Biochemist: The target is a DUF4348 domain-containing protein from Segetibacter: MEPLFEAKALYENEYVLYNIYRIERERYKAELIVNDDEEDKTTAPKELFVTKKNGKWHIEDSTFNELGLTLGIEIDAFNNGYGALLGRIGVT

The starting design is a 92-residue minibinder: MSFFDVTEEILKILINVEDEEEKEEILKIFLTIMDGMGHSPEDAVEYLAKVLKMMGGTKEQIEELRELAKNSKLIDEETKKEVDKVFDKILQ

Predicted complex (target, then binder):
Amino acid sequence: MEPLFEAKALYENEYVLYNIYRIERERYKAELIVNDDEEDKTTAPKELFVTKKNGKWHIEDSTFNELGLTLGIEIDAFNNGYGALLGRIGVT
Amino acid sequence: MSFFDVTEEILKILINVEDEEEKEEILKIFLTIMDGMGHSPEDAVEYLAKVLKMMGGTKEQIEELRELAKNSKLIDEETKKEVDKVFDKILQ
Repeated sequence: MEPLFEAKALYENEYVLYNIYRIERERYKAELIVNDDEEDKTTAPKELFVTKKNGKWHIEDSTFNELGLTLGIEIDAFNNGYGALLGRIGVT
Repeated sequence: MSFFDVTEEILKILINVEDEEEKEEILKIFLTIMDGMGHSPEDAVEYLAKVLKMMGGTKEQIEELRELAKNSKLIDEETKKEVDKVFDKILQ
């Protein structure tokens, strides 16, 4: 299945790329995007699930709360169409 | 283009501006975007600080962001206390 979008997330002082898929209305899967020659260079989790509950993003493994925050922000930006908002800012 | 990329561009503008009133206007834009996405000023400033650190922002630049948030008219005093704790952890 095609991902909704590619997200940049923060993990241990580096950013990593994830493909984002909607599993349910409020639950998303993030799959790590790695090059073949970079596969052993990162400790970022290859797969994560993030859920929005009561306006807050939750992640099943609390070890990755920073990823949950930054992925949640990217998902909110995608869902709220921040591109249109950015265009309004640029018009002035 | 990811929200991370948008945030980086905003930070590049922010760190190159010397006028404090102009910095406040840039902060207002970012807080407005984040509010539209359902994120508090605390979440927004935390994200700015983390992205700035990731971009290779110096300790001095991160402290300038801390002072901007501390002096901002856009953030209530109770929220400023929570934001300051975020900076304590980031600068650790």

Where do they meet?

Structural biologist: Binder helix 1 lies against target K8, L10, I73, E74 and L86, helix 2 against the target helix around D76, and helix 3 against L10, Y15, L69 and T70. Every structure and binding outcome here is computed, not measured. Mutated residues are always the binder's, and their contact partners the target's. Each mutant is built on and compared with the incumbent, the best design so far.

Biochemist: In F4N/M34Y/H39M, the original F4 touches target K8 and L10, M34 touches I73, and H39 hydrogen-bonds to D76. Is this a gain-of-binding mutant?

Structural biologist: No, predicted binding falls sharply. No reliable pose emerges, so I can only suspect that losing the F4 ring contributes.

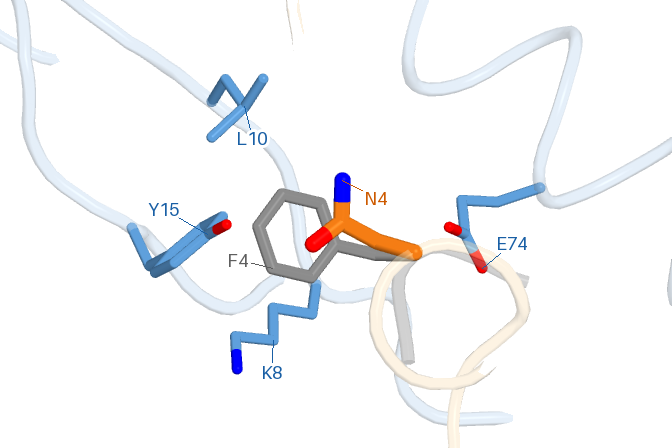
F4N beside target K8, L10, Y15 and E74, with the old side chain gray, the new orange and target residues blue. The close-ups each come from a single predicted structure, whose polar contacts are dashed; the text follows the consensus of the predictions, so the two can differ.

Biochemist: M1G/D5Y/M37R replaces an unengaged M1, D5's salt bridge to target K8, and M37's packing against D76, A77 and N80. Is binding preserved, improved or reduced?

Structural biologist: Greatly reduced in the prediction, with no dependable placement. Arginine may fit poorly where uncharged methionine lay.

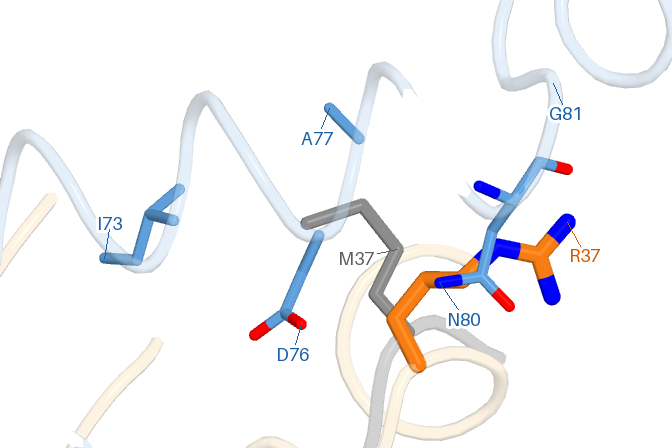
M37R, overlaid on the earlier pose, near target D76, A77 and N80.

Biochemist: Binder F3 covers target I73 and A77, while I33 grazes I89. Is F3K/I33L likely to strengthen binding?

Structural biologist: No, it is expected to weaken it greatly. The pose is unresolved, but lysine plausibly suits that nonpolar patch badly.

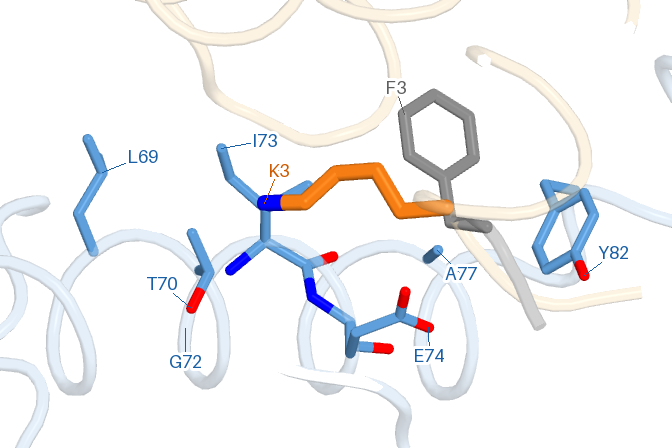
F3K, overlaid on the earlier pose, near target I73, E74 and A77.

Biochemist: F3L/V6I/M37G changes F3 and M37 again, plus V6, which rests on target L86. Does it gain binding?

Structural biologist: No, it loses predicted binding. L3 keeps I73 and A77, and I6 reaches Y82 as well as L86, but G37 hardly meets the target. Losing methionine's bulk may be the cost.

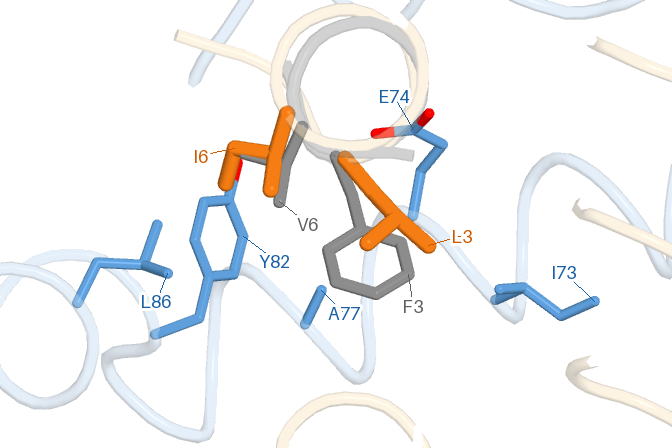
F3L/V6I with target I73, A77, Y82 and L86.

Biochemist: F4Q/D5M/V51M alters both neighbors of target K8, and V51, which brushes L10. How does binding fare?

Structural biologist: It is predicted to drop. Q4 hydrogen-bonds to the L10 backbone, which perhaps cannot repay the lost ring and K8 salt bridge. M51 only skims T70.

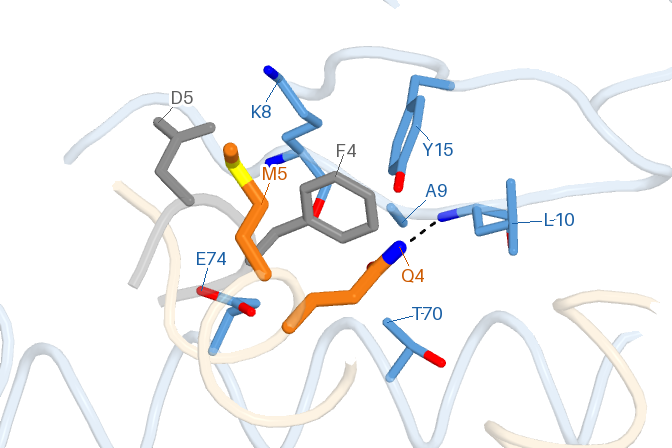
F4Q/D5M with target K8, A9, L10 and T70.

Biochemist: F3D/K53N replaces the ring on target I73 and a lysine grazing N13. Is stronger binding likely?

Structural biologist: No, far weaker binding is predicted, without a trustworthy pose. Burying aspartate against nonpolar residues is probably costly.

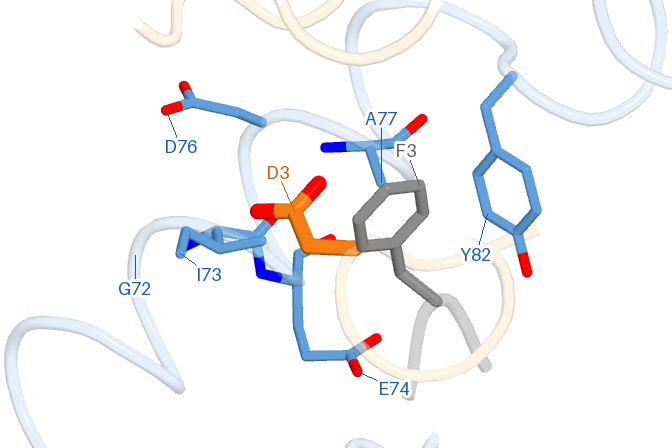
F3D, overlaid on the earlier pose, near target I73, E74 and A77.

Biochemist: D5N/M34Y changes partners of target K8 and I73. Should it count as a gain?

Structural biologist: No, as a computed loss. Y34 still meets I73, but neutral N5 cannot form the K8 salt bridge, which may contribute.

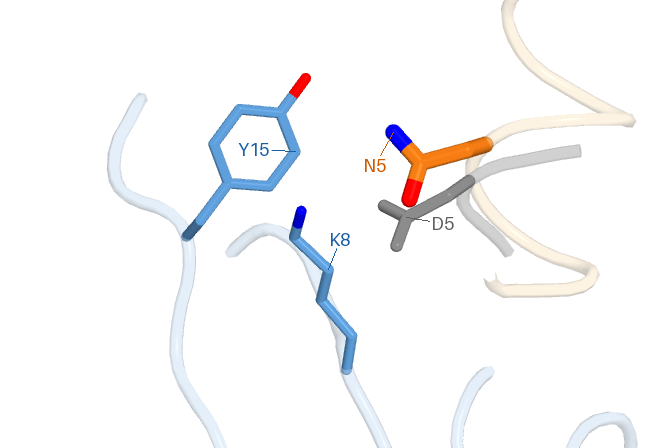
D5N near target K8 and Y15, with the old binder overlaid on the new pose.

Biochemist: In I15F/D35E/M54A, only M54 starts with steady contacts, from helix 3 to target L10, N13, E14 and Y15. Is binding preserved, improved or reduced?

Structural biologist: Improved, by prediction, and this becomes the incumbent. A54 keeps only E14, while F15 and E35 make no lasting contact, so the contacts don't explain the gain.

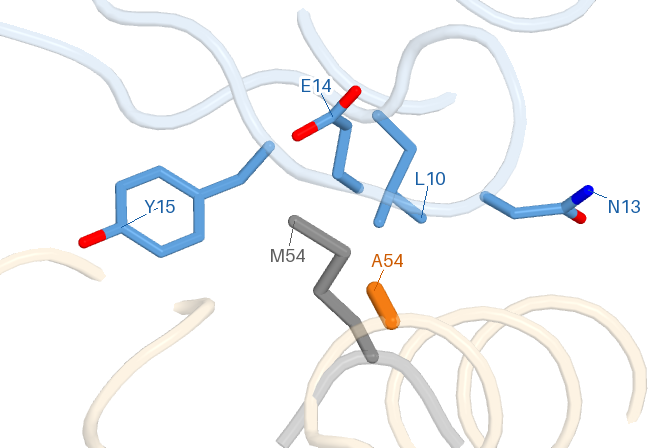
M54A with target L10, N13, E14 and Y15.

Biochemist: F3W/I13K/G36D changes the ring on target I73 and A77, an unengaged I13, and a glycine brushing N80. Is it likely to strengthen binding?

Structural biologist: Yes, the model predicts so, and all three carry forward. W3 adds packing against E74 and Y82, K13 reaches V91, and D36 hydrogen-bonds to Y82. Binder I33 and M37 also meet Y82. Enclosing that tyrosine may help, though no single mutation can take the credit.

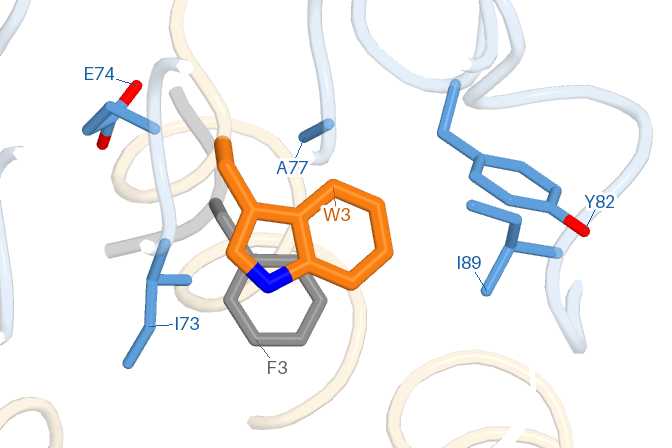
F3W with target I73, E74, A77 and Y82.

Biochemist: Binder S2 skims target E6, K8 and E74, V6 rests on L86, and I10 on I89. Is S2R/V6T/I10F a gain-of-binding mutant?

Structural biologist: No, modelled binding declines. The binder shifts: T6 meets L85, R2 and F10 lack stable partners, and W3 loses I73 and its backbone hydrogen bond to E74. Reshaping this face of helix 1 may unseat it.

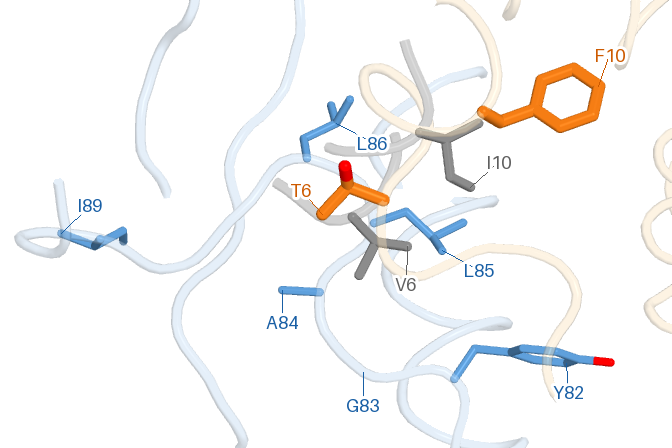
V6T/I10F with target L85, L86 and I89.

Biochemist: S2D/Y47N/A54P changes that serine, Y47 on target L10, T70 and I73, and A54 on E14. What happens to binding?

Structural biologist: A large reduction is predicted, with no convincing pose. Asparagine removes a broad ring and proline may distort helix 3, so either could matter.

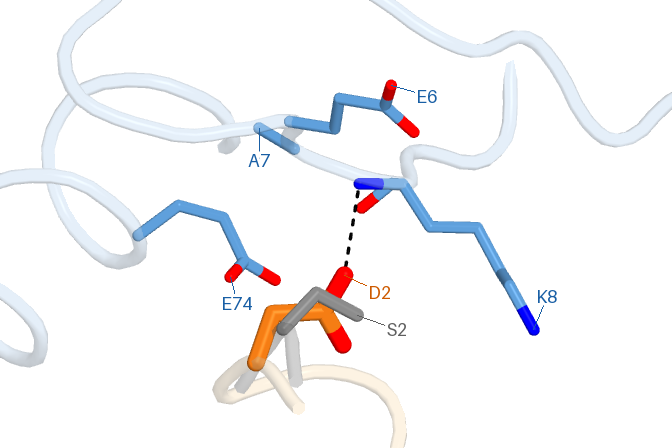
S2D with target E6, K8 and E74.

Biochemist: D5L/I10V/K50R involves salt bridges from D5 to target K8 and K50 to E66, plus I10's contact with I89. Is tighter binding likely?

Structural biologist: No, weaker binding is expected. V10 and R50 retain their partners, while L5 scarcely reaches K8 and binder Y47 leaves L10. Those losses may add up.

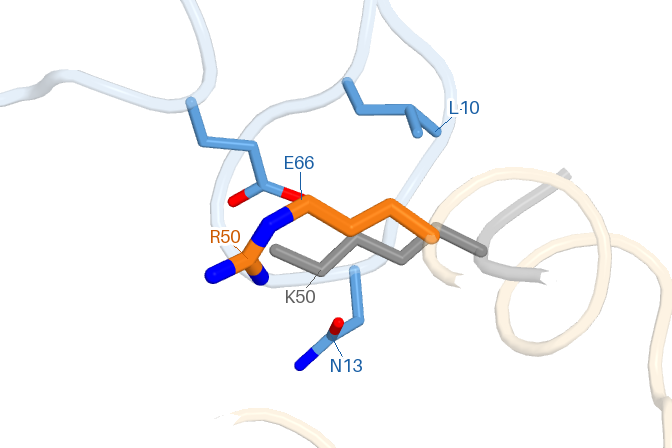
K50R with target L10, N13 and E66.

Biochemist: N16 has no steady partner, and H39, in a binder loop, touches target I73 and hydrogen-bonds to D76. Does N16K/H39R gain binding?

Structural biologist: Yes, it gains predicted binding and becomes the incumbent. R39 keeps I73 and forms a salt bridge with D76. That pairing may help without being essential, and K16, though unengaged, cannot be ruled out.

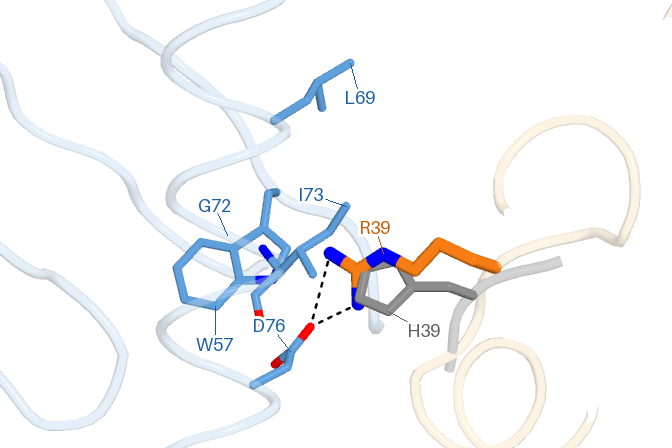
H39R with target W57, I73 and D76.

Biochemist: F4I/M37A/K50Q replaces F4 on target K8, L10 and Y15, M37 on D76, A77 and Y82, and K50 on L10 and E66. Is binding preserved, improved or reduced?

Structural biologist: Sharply reduced, the model predicts. I4 loses L10, A37 and Q50 make only glancing contacts, and the salt bridges to E66 and D76 disappear. Smaller side chains probably loosen all three helices' hold.

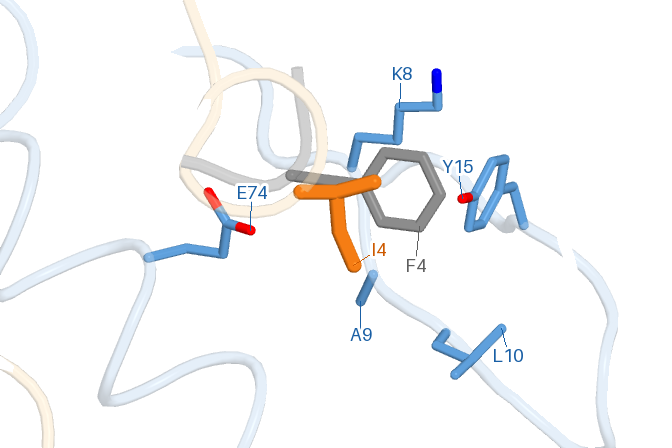
F4I with target K8, L10, Y15 and E74.

Biochemist: F4Y/D5H/R39E changes that same ring and the residues paired with target K8 and D76. Is it likely to strengthen binding?

Structural biologist: No, it is predicted to be about neutral, so the incumbent stays. Y4 holds K8 and Y15, and E39 holds I73, but both salt bridges go. New contacts may compensate: binder E25 pairs with target R88, I26 meets I89, and I29 meets L85.

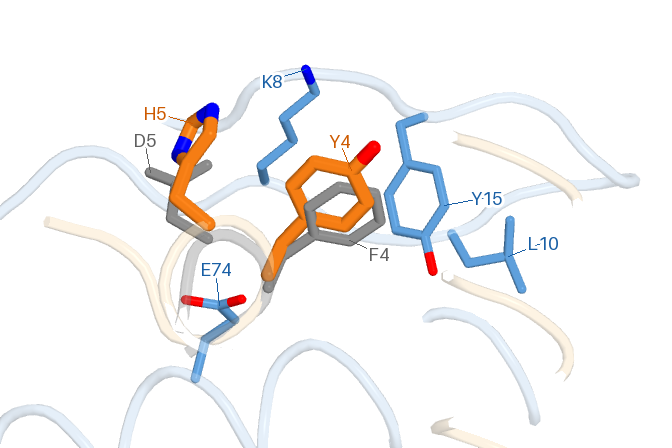
F4Y/D5H with target K8, L10, Y15 and E74.

Biochemist: F4Y/Y47D/K53R also alters F4, along with Y47 on target L10, T70 and I73, and K53 on N13. Is that a gain?

Structural biologist: No, a large computed loss. Y4 touches K8 and L10, and R53 hydrogen-bonds to N13, but D47 only brushes I73. Since F4Y appeared in a neutral mutant, losing the Y47 ring is the likelier cause.

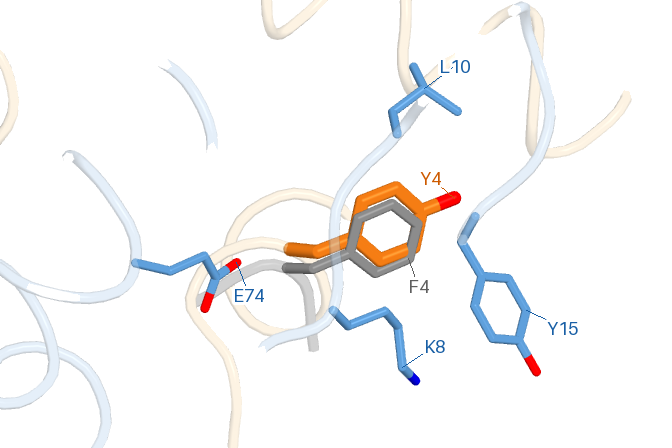
F4Y with target K8, L10, Y15 and E74.

Biochemist: M1R/D5E/K50V changes M1 on target L86, D5 on K8, and K50 on L10 and E66. Where does binding go?

Structural biologist: Far down, in the prediction. E5 preserves its salt bridge, but R1 disengages, and V50 touches E66 without pairing with its charge. Either loss could contribute.

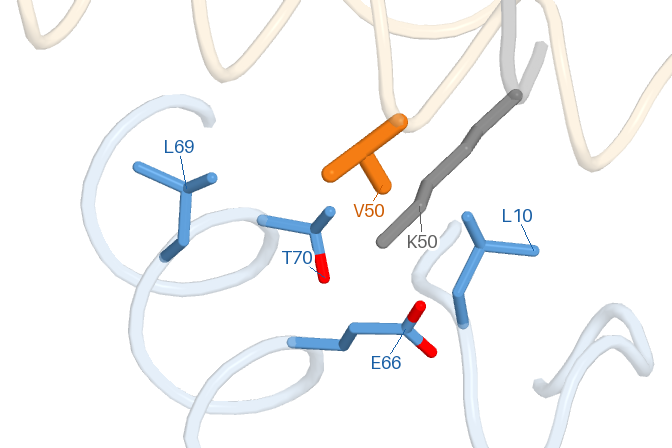
K50V with target L10, E66, L69 and T70.

Biochemist: Which design is best overall?

Structural biologist: The incumbent carrying F3W/I13K/I15F/N16K/D35E/G36D/H39R/M54A, predicted to bind far better than the start, with a confidently modelled interface: MSWFDVTEEILKKLFKVEDEEEKEEILKIFLTIMEDMGRSPEDAVEYLAKVLKAMGGTKEQIEELRELAKNSKLIDEETKKEVDKVFDKILQ

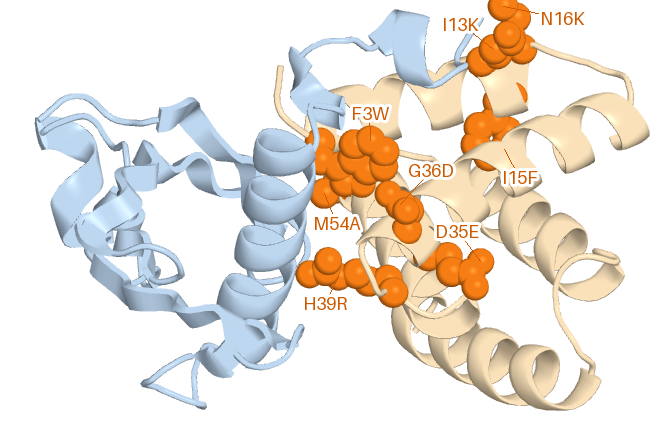
The final complex, with the target pale blue, the binder pale orange and side chains differing from the start as orange spheres.

Biochemist: What does this target want from a binder?

Structural biologist: The predictions favor aromatic rings at binder positions 3 and 4: tryptophan over target I73, A77 and Y82, and phenylalanine or perhaps tyrosine beside K8, with both backbones hydrogen-bonding to E74. They also favor methionine at 37 against A77 and Y82, tyrosine at 47 across L10, T70 and I73, and lysine at 50 paired with E66. Binder K13 and D36 add contacts with target V91 and Y82, while the salt bridges from D5 and R39 look useful but replaceable.

They disfavor charge at 3, nonaromatic residues at 4, small polar ones at 47, and shortening 37 or 50. Because the mutations come in groups, each of these preferences remains an inference.